# Side-chain replacements in a minibinder against a Mesorhizobium DUF2806 protein

Target, a DUF2806 domain-containing protein from Mesorhizobium sp.: MSGGGSLINLGELSKPATVLIEKVSDAVGGIAKPWQIKRVANAEAEAAKIKAIAQLEITDLEQRALARMVREEGIKQENIEAITAGAIPHLSADAKPEAIPSDWLAHFFEKSRIVSDGEMQMLWSKILAGEANTPNSFRKKTVELVSTIEKSDASLFTKLCSFVWMFVIRPETAIFYSKTTDFYFKQEISF

Starting minibinder: MSKKESKSEILARMQVFLDAFFDEVDEVRANAPDDKKAEMDAKIKELKSKAQKELEKLVDEKVAQ

Predicted starting complex, target first:
């Protein structure tokens, strides 16, 4: 009998992952958990939406605008959920997602929810996890800059971020260099 | 035809992000307690040098592909 190595993945998330999901859900108005199973054919759901819109007593122009809005918001929702799910494997055991400011999350997803490309989503997932692991690692200004990255530069930017953003220095605590850079220091600053 | 980018073009775009990171680090240093600033300055100088070398290495690897 196989017990499987990942039985806990069906309903168990680390505490930081659970908190991150709730924090994101609060900031963006709700998300499905990443492991949620789609059980109904998408074609039936799409047909029902089209039918419901067609039954409204509105003009053809309004019907087209509404259908586009629903489709675009659905894609944005999928992107938010994908980016959040992608961040979970990168959370450290001592991550503090509860400390992420709600306005930072709102801004972060304003920029990232339009990103449907999987490789670009991975970059955004790592930024989200990095902020959760070490709050205040990425300013809104930095999120703005990342939003300008072209896909061709994404892997290079990710490698650079791995090297440098582990070194955030704050008045209360020092960020330690990773061993992979052949240099690190430990500094703890208490008040 | 496909656009080819030089090392200098890639480096210039990536330098913007490295500079932004160090603006953040410099701001943290500026707000730190005065008795910690000298130690922070030495560490920041070392980090800037190493990060610049890492960026150039990464760009060289990308151009070589």
């Amino acid at each position: 009998m196989s017990g499987g190595g990942s039985l806990i993945n069906l309903g168990e998330l680390s505490k930081p992952a659970t908190v991150l999901i709730e924090k994101v859900s609060d900031a963006v108005g709700g998300i499905a958990k990443p492991w949620q199973i789609k059980r109904v054919a998408n074609a039936e759901a799409e047909a029902a939406k089209i039918k419901a819109i067609a039954q409204l007593e509105i003009t053809d122009l309004e019907q087209r605008a509404l259908a586009r809005m629903v489709r675009e918001e659905g894609i944005k929702q999928e992107n938010i959920e994908a980016i959040t799910a992608g961040a979970i494997p990168h959370l450290s055991a001592d991550a503090k997602p509860e400390a992420i400011p709600s306005d930072w999350l709102a801004h972060f997803f304003e920029k990232s929810r339009i990103v449907s490309d999987g490789e670009m989503q991975m970059l955004w997932s790592k930024i989200l996890a990095g902020e959760a692991n070490t709050p205040n690692s990425f300013r809104k200004k930095t999120v703005e800059l990342v939003s300008t990255i072209e896909k061709s530069d994404a892997s290079l930017f990710t490698k650079l971020c791995s090297f440098v953003w582990m070194f955030v220095i704050r008045p209360e605590t020092a960020i330690f260099y990773s061993k992979t850079t052949d240099f690190y220091f430990k500094q703890e600053i208490s008040f | 035809m496909s656009k080819k980018e030089s090392k200098s073009e890639i480096l210039a775009r990536m330098q913007v992000f490295l500079d932004a990171f160090f603006d953040e680090v410099d701001e943290v240093r500026a707000n730190a307690p005065d008795d910690k600033k000298a130690e922070m300055d030495a560490k920041i100088k070392e980090l800037k040098s190493k990060a610049q070398k890492e960026l150039e290495k990464l760009v060289d690897e990308k151009v070589a592909q």

The site was a largely helical, hydrophobic surface that included target L145, I149, L156, F157, L160, F163, V164 and F167, flanked by the charged R139 and D153. The binder laid two helices across it. Below, positions up to 65 belong to the binder and all higher numbers to the target. All structures and outcomes were computed, and none was measured.

## 1. A20L and K50L

Binder A20, in the first helix, grazed target L145, while K50, in the second, lay against F163. With leucine at both positions, the mutant ranked lower than the starting design and was dropped. It could not be placed reliably on the target, leaving no contacts to explain the result.

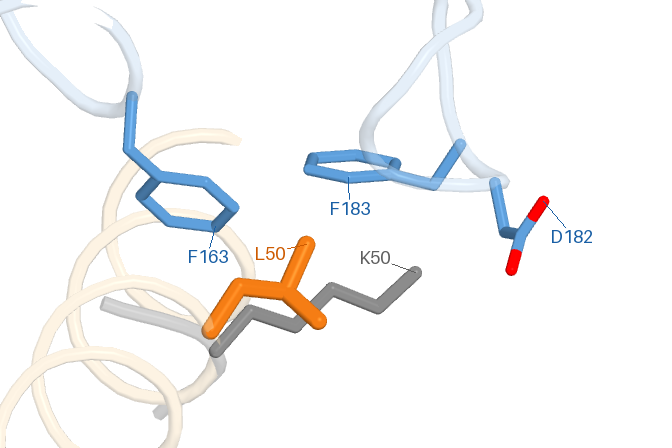
K50L, overlaid on the earlier design's pose near target F163, D182 and F183, with the old side chain in gray, the new one in orange and target residues in blue. Dashes in these pictures mark polar contacts in a single prediction; the text goes by what most predictions agree on, which may be fewer bonds.

## 2. M14E, F21M and A51V

M14 had touched target D153, L156 and F157, F21 had met V164 and F167, and A51 had rested on F163. This combination ranked below the starting design and gave no dependable pose. Glutamate at 14 may have been unwelcome beside an aspartate and two hydrophobic residues, although its effect was not isolated.

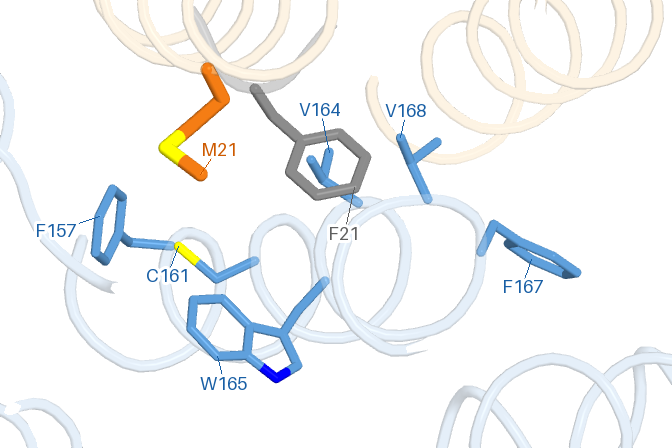
F21M beside target F157, V164 and F167.

## 3. F17L, N31V and P33W

F17, in the first helix, sat among target L145, I149 and F157, whereas N31 and the loop residue P33 made no lasting contact. The mutant ranked lower than the start. Its placement was uncertain, but leucine may have filled the hydrophobic patch less well than the aromatic ring.

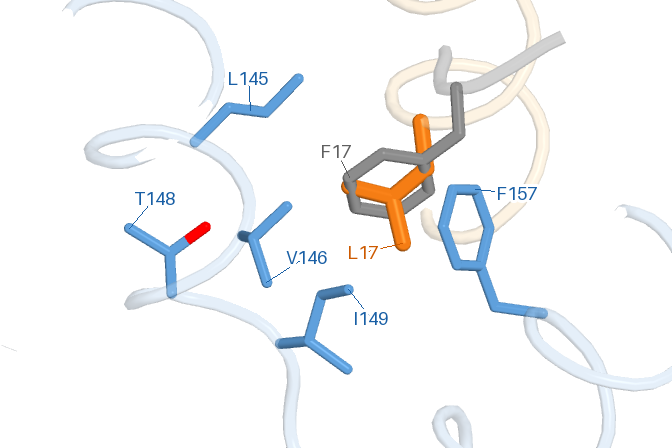
F17L among target L145, I149 and F157.

## 4. F17A and V59I

Alanine replaced the same ring, and isoleucine replaced V59, which had only brushed target L156 from the second helix. Again the starting design ranked higher and was kept. No reliable pose emerged, plausibly because a methyl group could not span L145, I149 and F157, though V59I may have contributed.

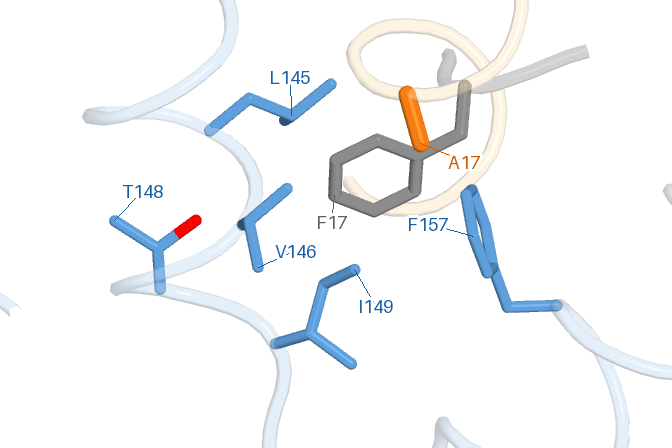
F17A with target L145, I149 and F157.

## 5. F21L, K36Q and K50A

F21 had lain against target V164 and F167, K36 had skimmed I189, and K50 had contacted F163. The mutant ranked far higher and became the best design so far.

The binder shifted, with L21 settling against F157, L160, C161 and V164. A50 touched F163 and F185, while Q36 had no steady partner. Binder V16 also reached L145, and E24 reached S137 and F138. Smaller side chains at 21 and 50 may have let the helices seat more closely, but no single replacement could be credited.

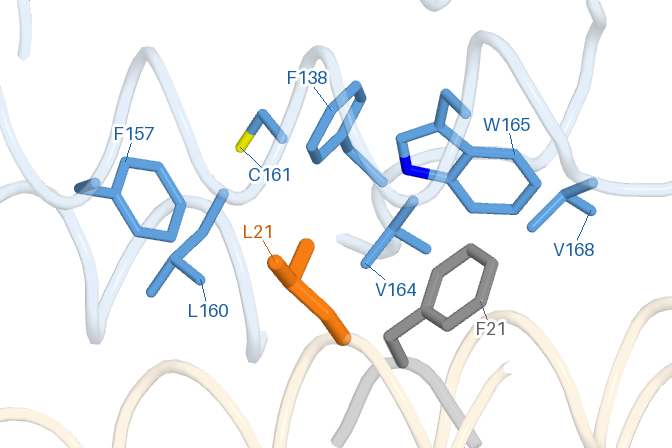
F21L amid target F157, L160, C161 and V164.

## 6. F17I, E24L and K62W

Binder E24 had formed a salt bridge with target R139 and hydrogen bonds to its backbone and to T142. F17 occupied its hydrophobic patch, and K62 touched L156 and hydrogen-bonded to the S152 backbone. Replacing all three gave a mutant that ranked far lower than mutant 5, with no trustworthy pose. Leucine could supply none of the polar bonds of E24, which was probably part of the cost.

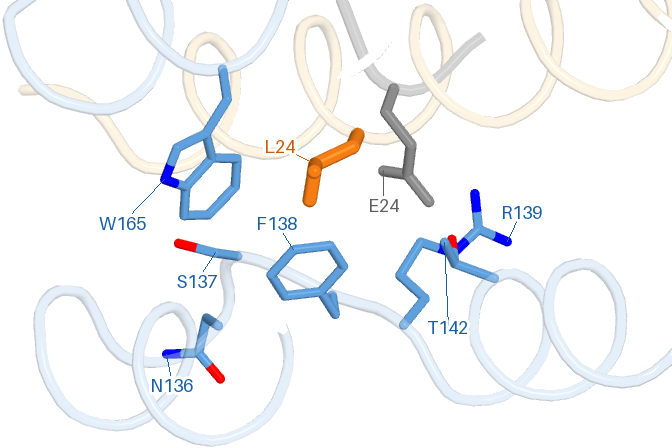
E24L near target S137, R139 and T142.

## 7. E24D, V28G and A50K

E24 had engaged the target's R139 loop, V28 had touched W165, and A50 had met F163 and F185. The result ranked lower, so mutant 5 stayed.

D24 kept the bonds to R139 and T142, and binder D23 took over from E27 in pairing with R139. G28 lost W165, and K50 touched only F163. With the polar bonds intact, the likelier liabilities were the restored lysine and the glycine, which removed packing and tends to weaken helices.

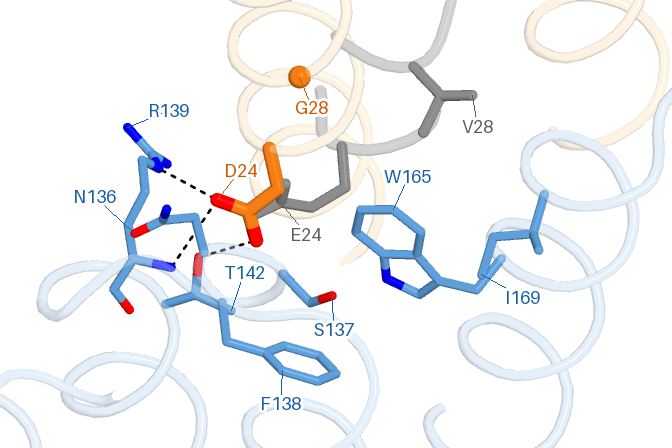
E24D and V28G with target R139, T142 and W165.

## 8. E24W, L47Y and A51R

Larger side chains replaced E24 at the target's R139 loop, L47 against V164 and F167, and A51 against F163. This mutant ranked far below the best design so far and could not be positioned with confidence. Loss of the carboxylate and crowding along the second helix were both plausible causes.

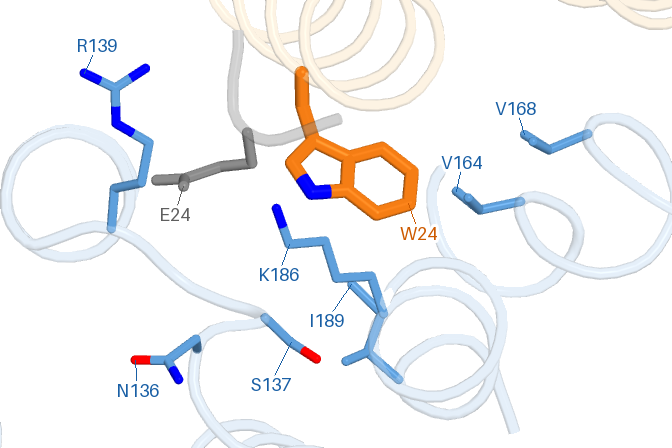
E24W near target S137, R139 and V168.

## 9. E24D and E39G

E24, bonded to target R139 and T142, was shortened by one methylene, and glycine replaced E39, a second-helix residue without steady target contact. The mutant ranked higher than mutant 5, and both replacements were carried forward.

D24 retained the salt bridge and hydrogen bonds while fitting against S137, F138 and T142. Binder D23 again replaced E27 as a partner of R139. The shorter acid may have suited this loop, which would implicate the other replacements in mutant 7, although an effect of E39G could not be excluded.

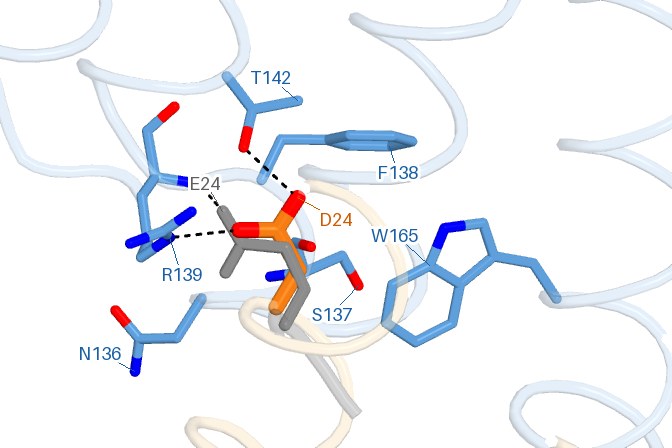
E24D beside target S137, F138, R139 and T142.

## 10. L47M and L55A

In the second helix, L47 had covered target V164 and F167, and L55 had leaned on L160. The pair of replacements ranked lower than mutant 9. M47 kept both partners, but A55 scarcely reached L160. Binder M14 gained L160 while losing F157, suggesting that the space left at 55 was imperfectly compensated.

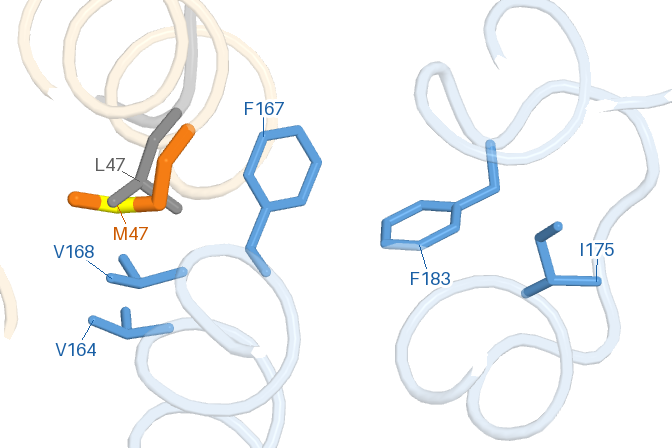
L47M next to target V164 and F167.

## 11. D23E, Q36D and A50K

D23 had paired with target R139, Q36 had lacked a steady partner, and A50 had touched F163. The mutant ranked below the best design so far.

Its contacts did not explain this: E23 formed salt bridges with both R139 and K141, D36 grazed F176, and K50 met F163 and F167. A longer list of contacts did not guarantee a better prediction.

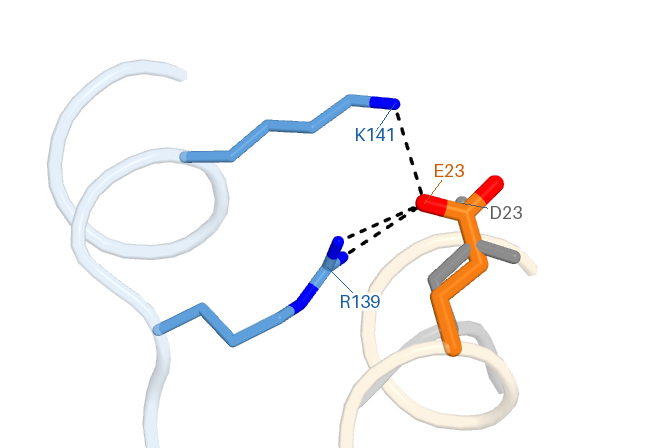
D23E with target R139 and K141.

## 12. M14I, L47V and A51L

M14 had spanned target D153, L156 and F157, L47 had met V164 and F167, and A51 had faced F163. Mutant 9 ranked higher than this combination and was retained.

In a shifted pose, I14 kept only L156 and V47 only F167, while L51 stayed on F163. Binder L55 also lost L160. The β-branched residues probably lacked reach, and added bulk at 51 may have displaced the helix.

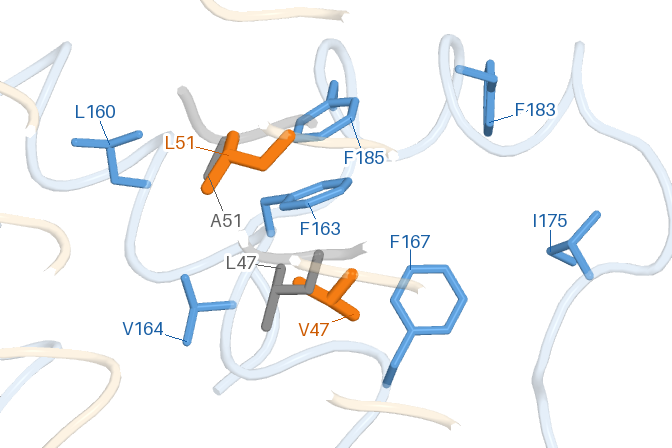
L47V and A51L facing target F163, V164 and F167.

## 13. V16P, V28M and A51S

V16 had contacted target L145, V28 had touched W165, and A51 had rested on F163. Ranking higher than mutant 9, this mutant became the best design so far.

M28 reached V168 as well as W165, S51 stayed against F163, and binder K43 gained F176. P16 only brushed L145. The longer methionine offered a likely explanation, since proline usually strains a helix, but the three replacements were not separated.

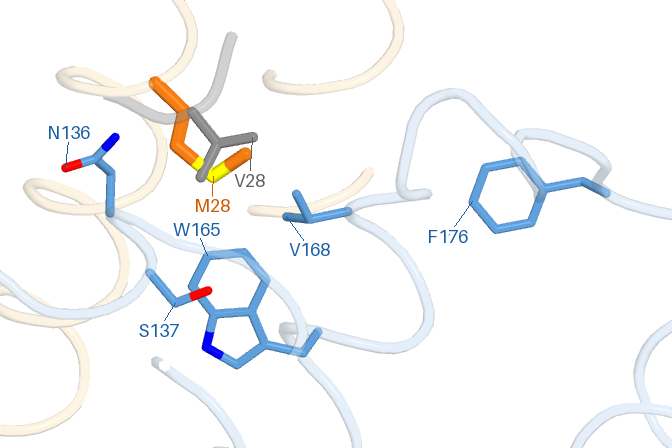
V28M near target W165, V168 and F176.

## 14. D23Y and S51M

D23 had formed a salt bridge with target R139, and S51 had touched F163. Their replacement ranked lower than mutant 13.

Y23 lay against R139 without pairing with its charge. M51 spread over L160, F163 and V164, while binder K43 lost F176 and L58 lost L160. Either the missing salt bridge or bulk at 51 could have outweighed the added packing.

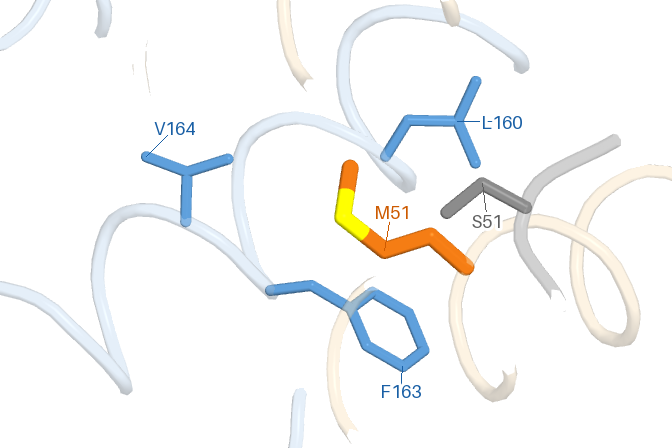
S51M against target L160, F163 and V164.

## 15. F17A, L21F and D24E

Along the first helix, F17 had contacted target L145, I149 and F157, L21 had nestled among F138, F157, C161 and V164, and D24 had bonded to R139 and T142. The mutant ranked far lower than the best design so far. No credible pose was found, perhaps because three central contact points were disturbed together.

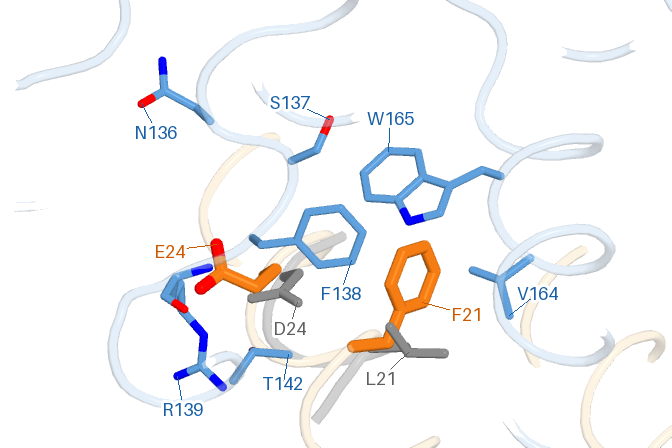
L21F and D24E, overlaid on the earlier design's pose near target F138, R139, T142 and V164.

## 16. D24E, L47R and S51L

D24 had held the target's R139 loop, L47 had covered V164 and F167, and S51 had met F163. This set ranked far below mutant 13.

E24 preserved the polar bonds, but binder D23 ceded R139 to E27, and L21 lost C161. R47 kept only F167, while L51 touched L160, F163 and V164. A charge on this hydrophobic surface, bulk at 51 and the longer acid may each have contributed.

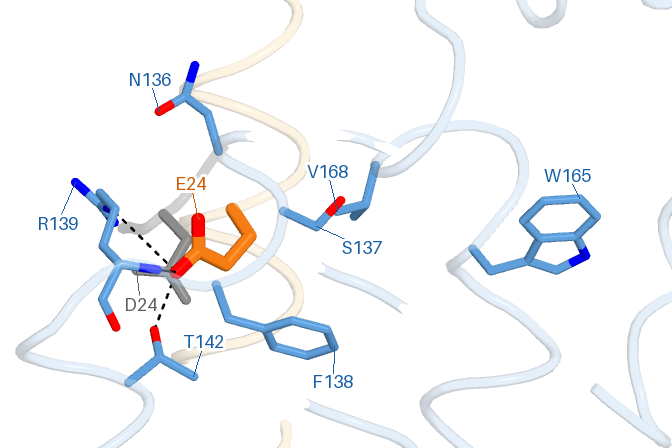
D24E alongside target S137, F138, R139 and T142.

## 17. F17L, L21F and D24E

Chemically similar residues replaced F17 and L21, on the hydrophobic surface around target F157, and D24, at R139 and T142. Compared with the best design so far, the mutant ranked far lower.

L17 kept the ring's partners, but F21 touched only V164, and E24 retained only its salt bridge. Binder D23 lost R139, and M28 lost V168. A ring at 21 may have propped the helix away from the loop, consistent with the gains that accompanied F21L in mutant 5.

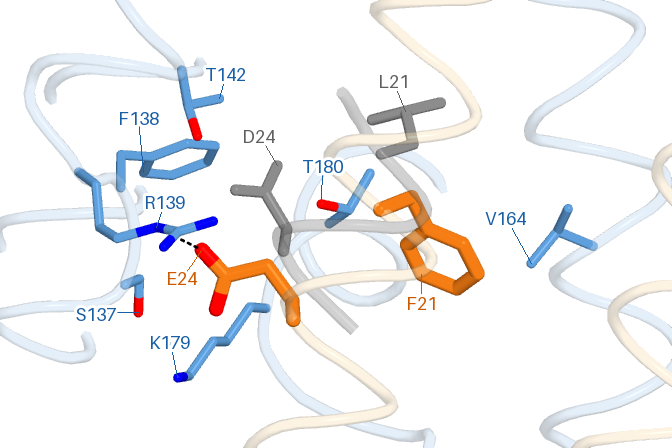
D24E and L21F with target F138, R139, T142 and V164.

## 18. R13K and S51D

R13, in the first helix, had formed a salt bridge with target D153, and S51 had lain against F163. The mutant ranked far lower than mutant 13.

K13 kept the salt bridge, while D51 sat against F163 and V164, and binder E5 came close to the like-charged D153. Burying a carboxylate against hydrophobic residues seemed the likeliest penalty, although R13K was not tested alone.

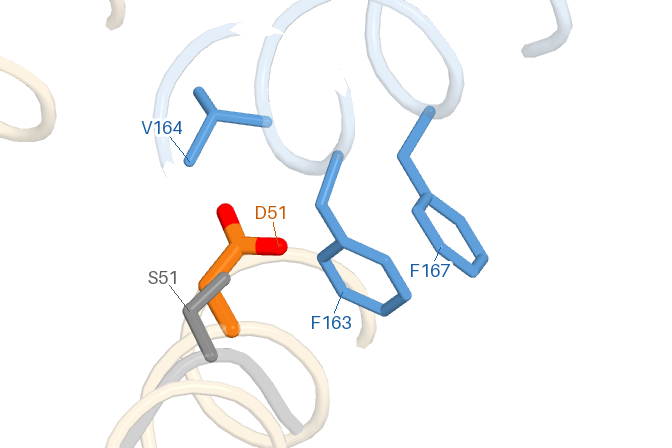
S51D beside target F163, V164 and F167.

## The resulting design and the target's preferences

Mutant 13 was the best overall, ranking far higher than the start with a confidently predicted interface. It carried V16P, F21L, E24D, V28M, K36Q, E39G, K50A and A51S.

Final minibinder: MSKKESKSEILARMQPFLDALFDDVDEMRANAPDDQKAGMDAKIKELKSASQKELEKLVDEKVAQ

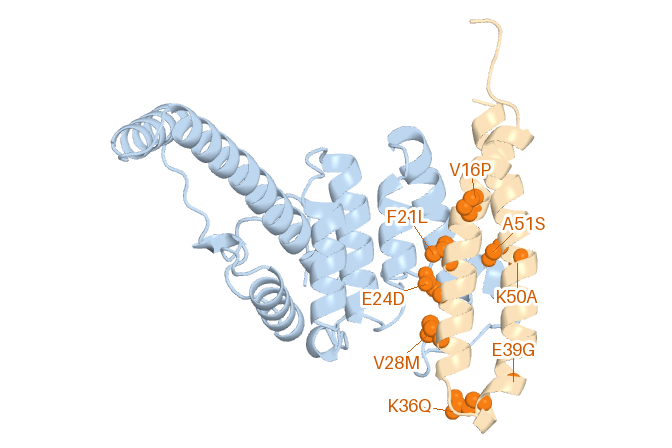
The final complex, with the target in pale blue, the binder in pale orange and side chains that differ from the start as orange spheres.

Because replacements came in groups, preferences at single positions remained inferences. On the binder's first helix, the predictions favored a hydrophobic ridge of M14, F17 and L21 around target F157, with an aromatic ring at 17 and an aliphatic chain at 21. A long, flexible residue at 28 extended it to W165 and V168. Charged residues flanked the ridge, with R13 pairing with target D153 and the short acids D23 and D24 engaging R139.

On the second helix, the predictions favored leucines at 47, 55 and 58 over the target surface from L156 to F167, and small, uncharged residues at 50 and 51 against F163. K62 added bonds to S152 and D153. Designs expected to bind well would avoid shrinking 17 or 55, placing a ring at 21, removing the acids at 23 and 24, introducing charge at 14, 47 or 51, or adding bulk at 50 and 51.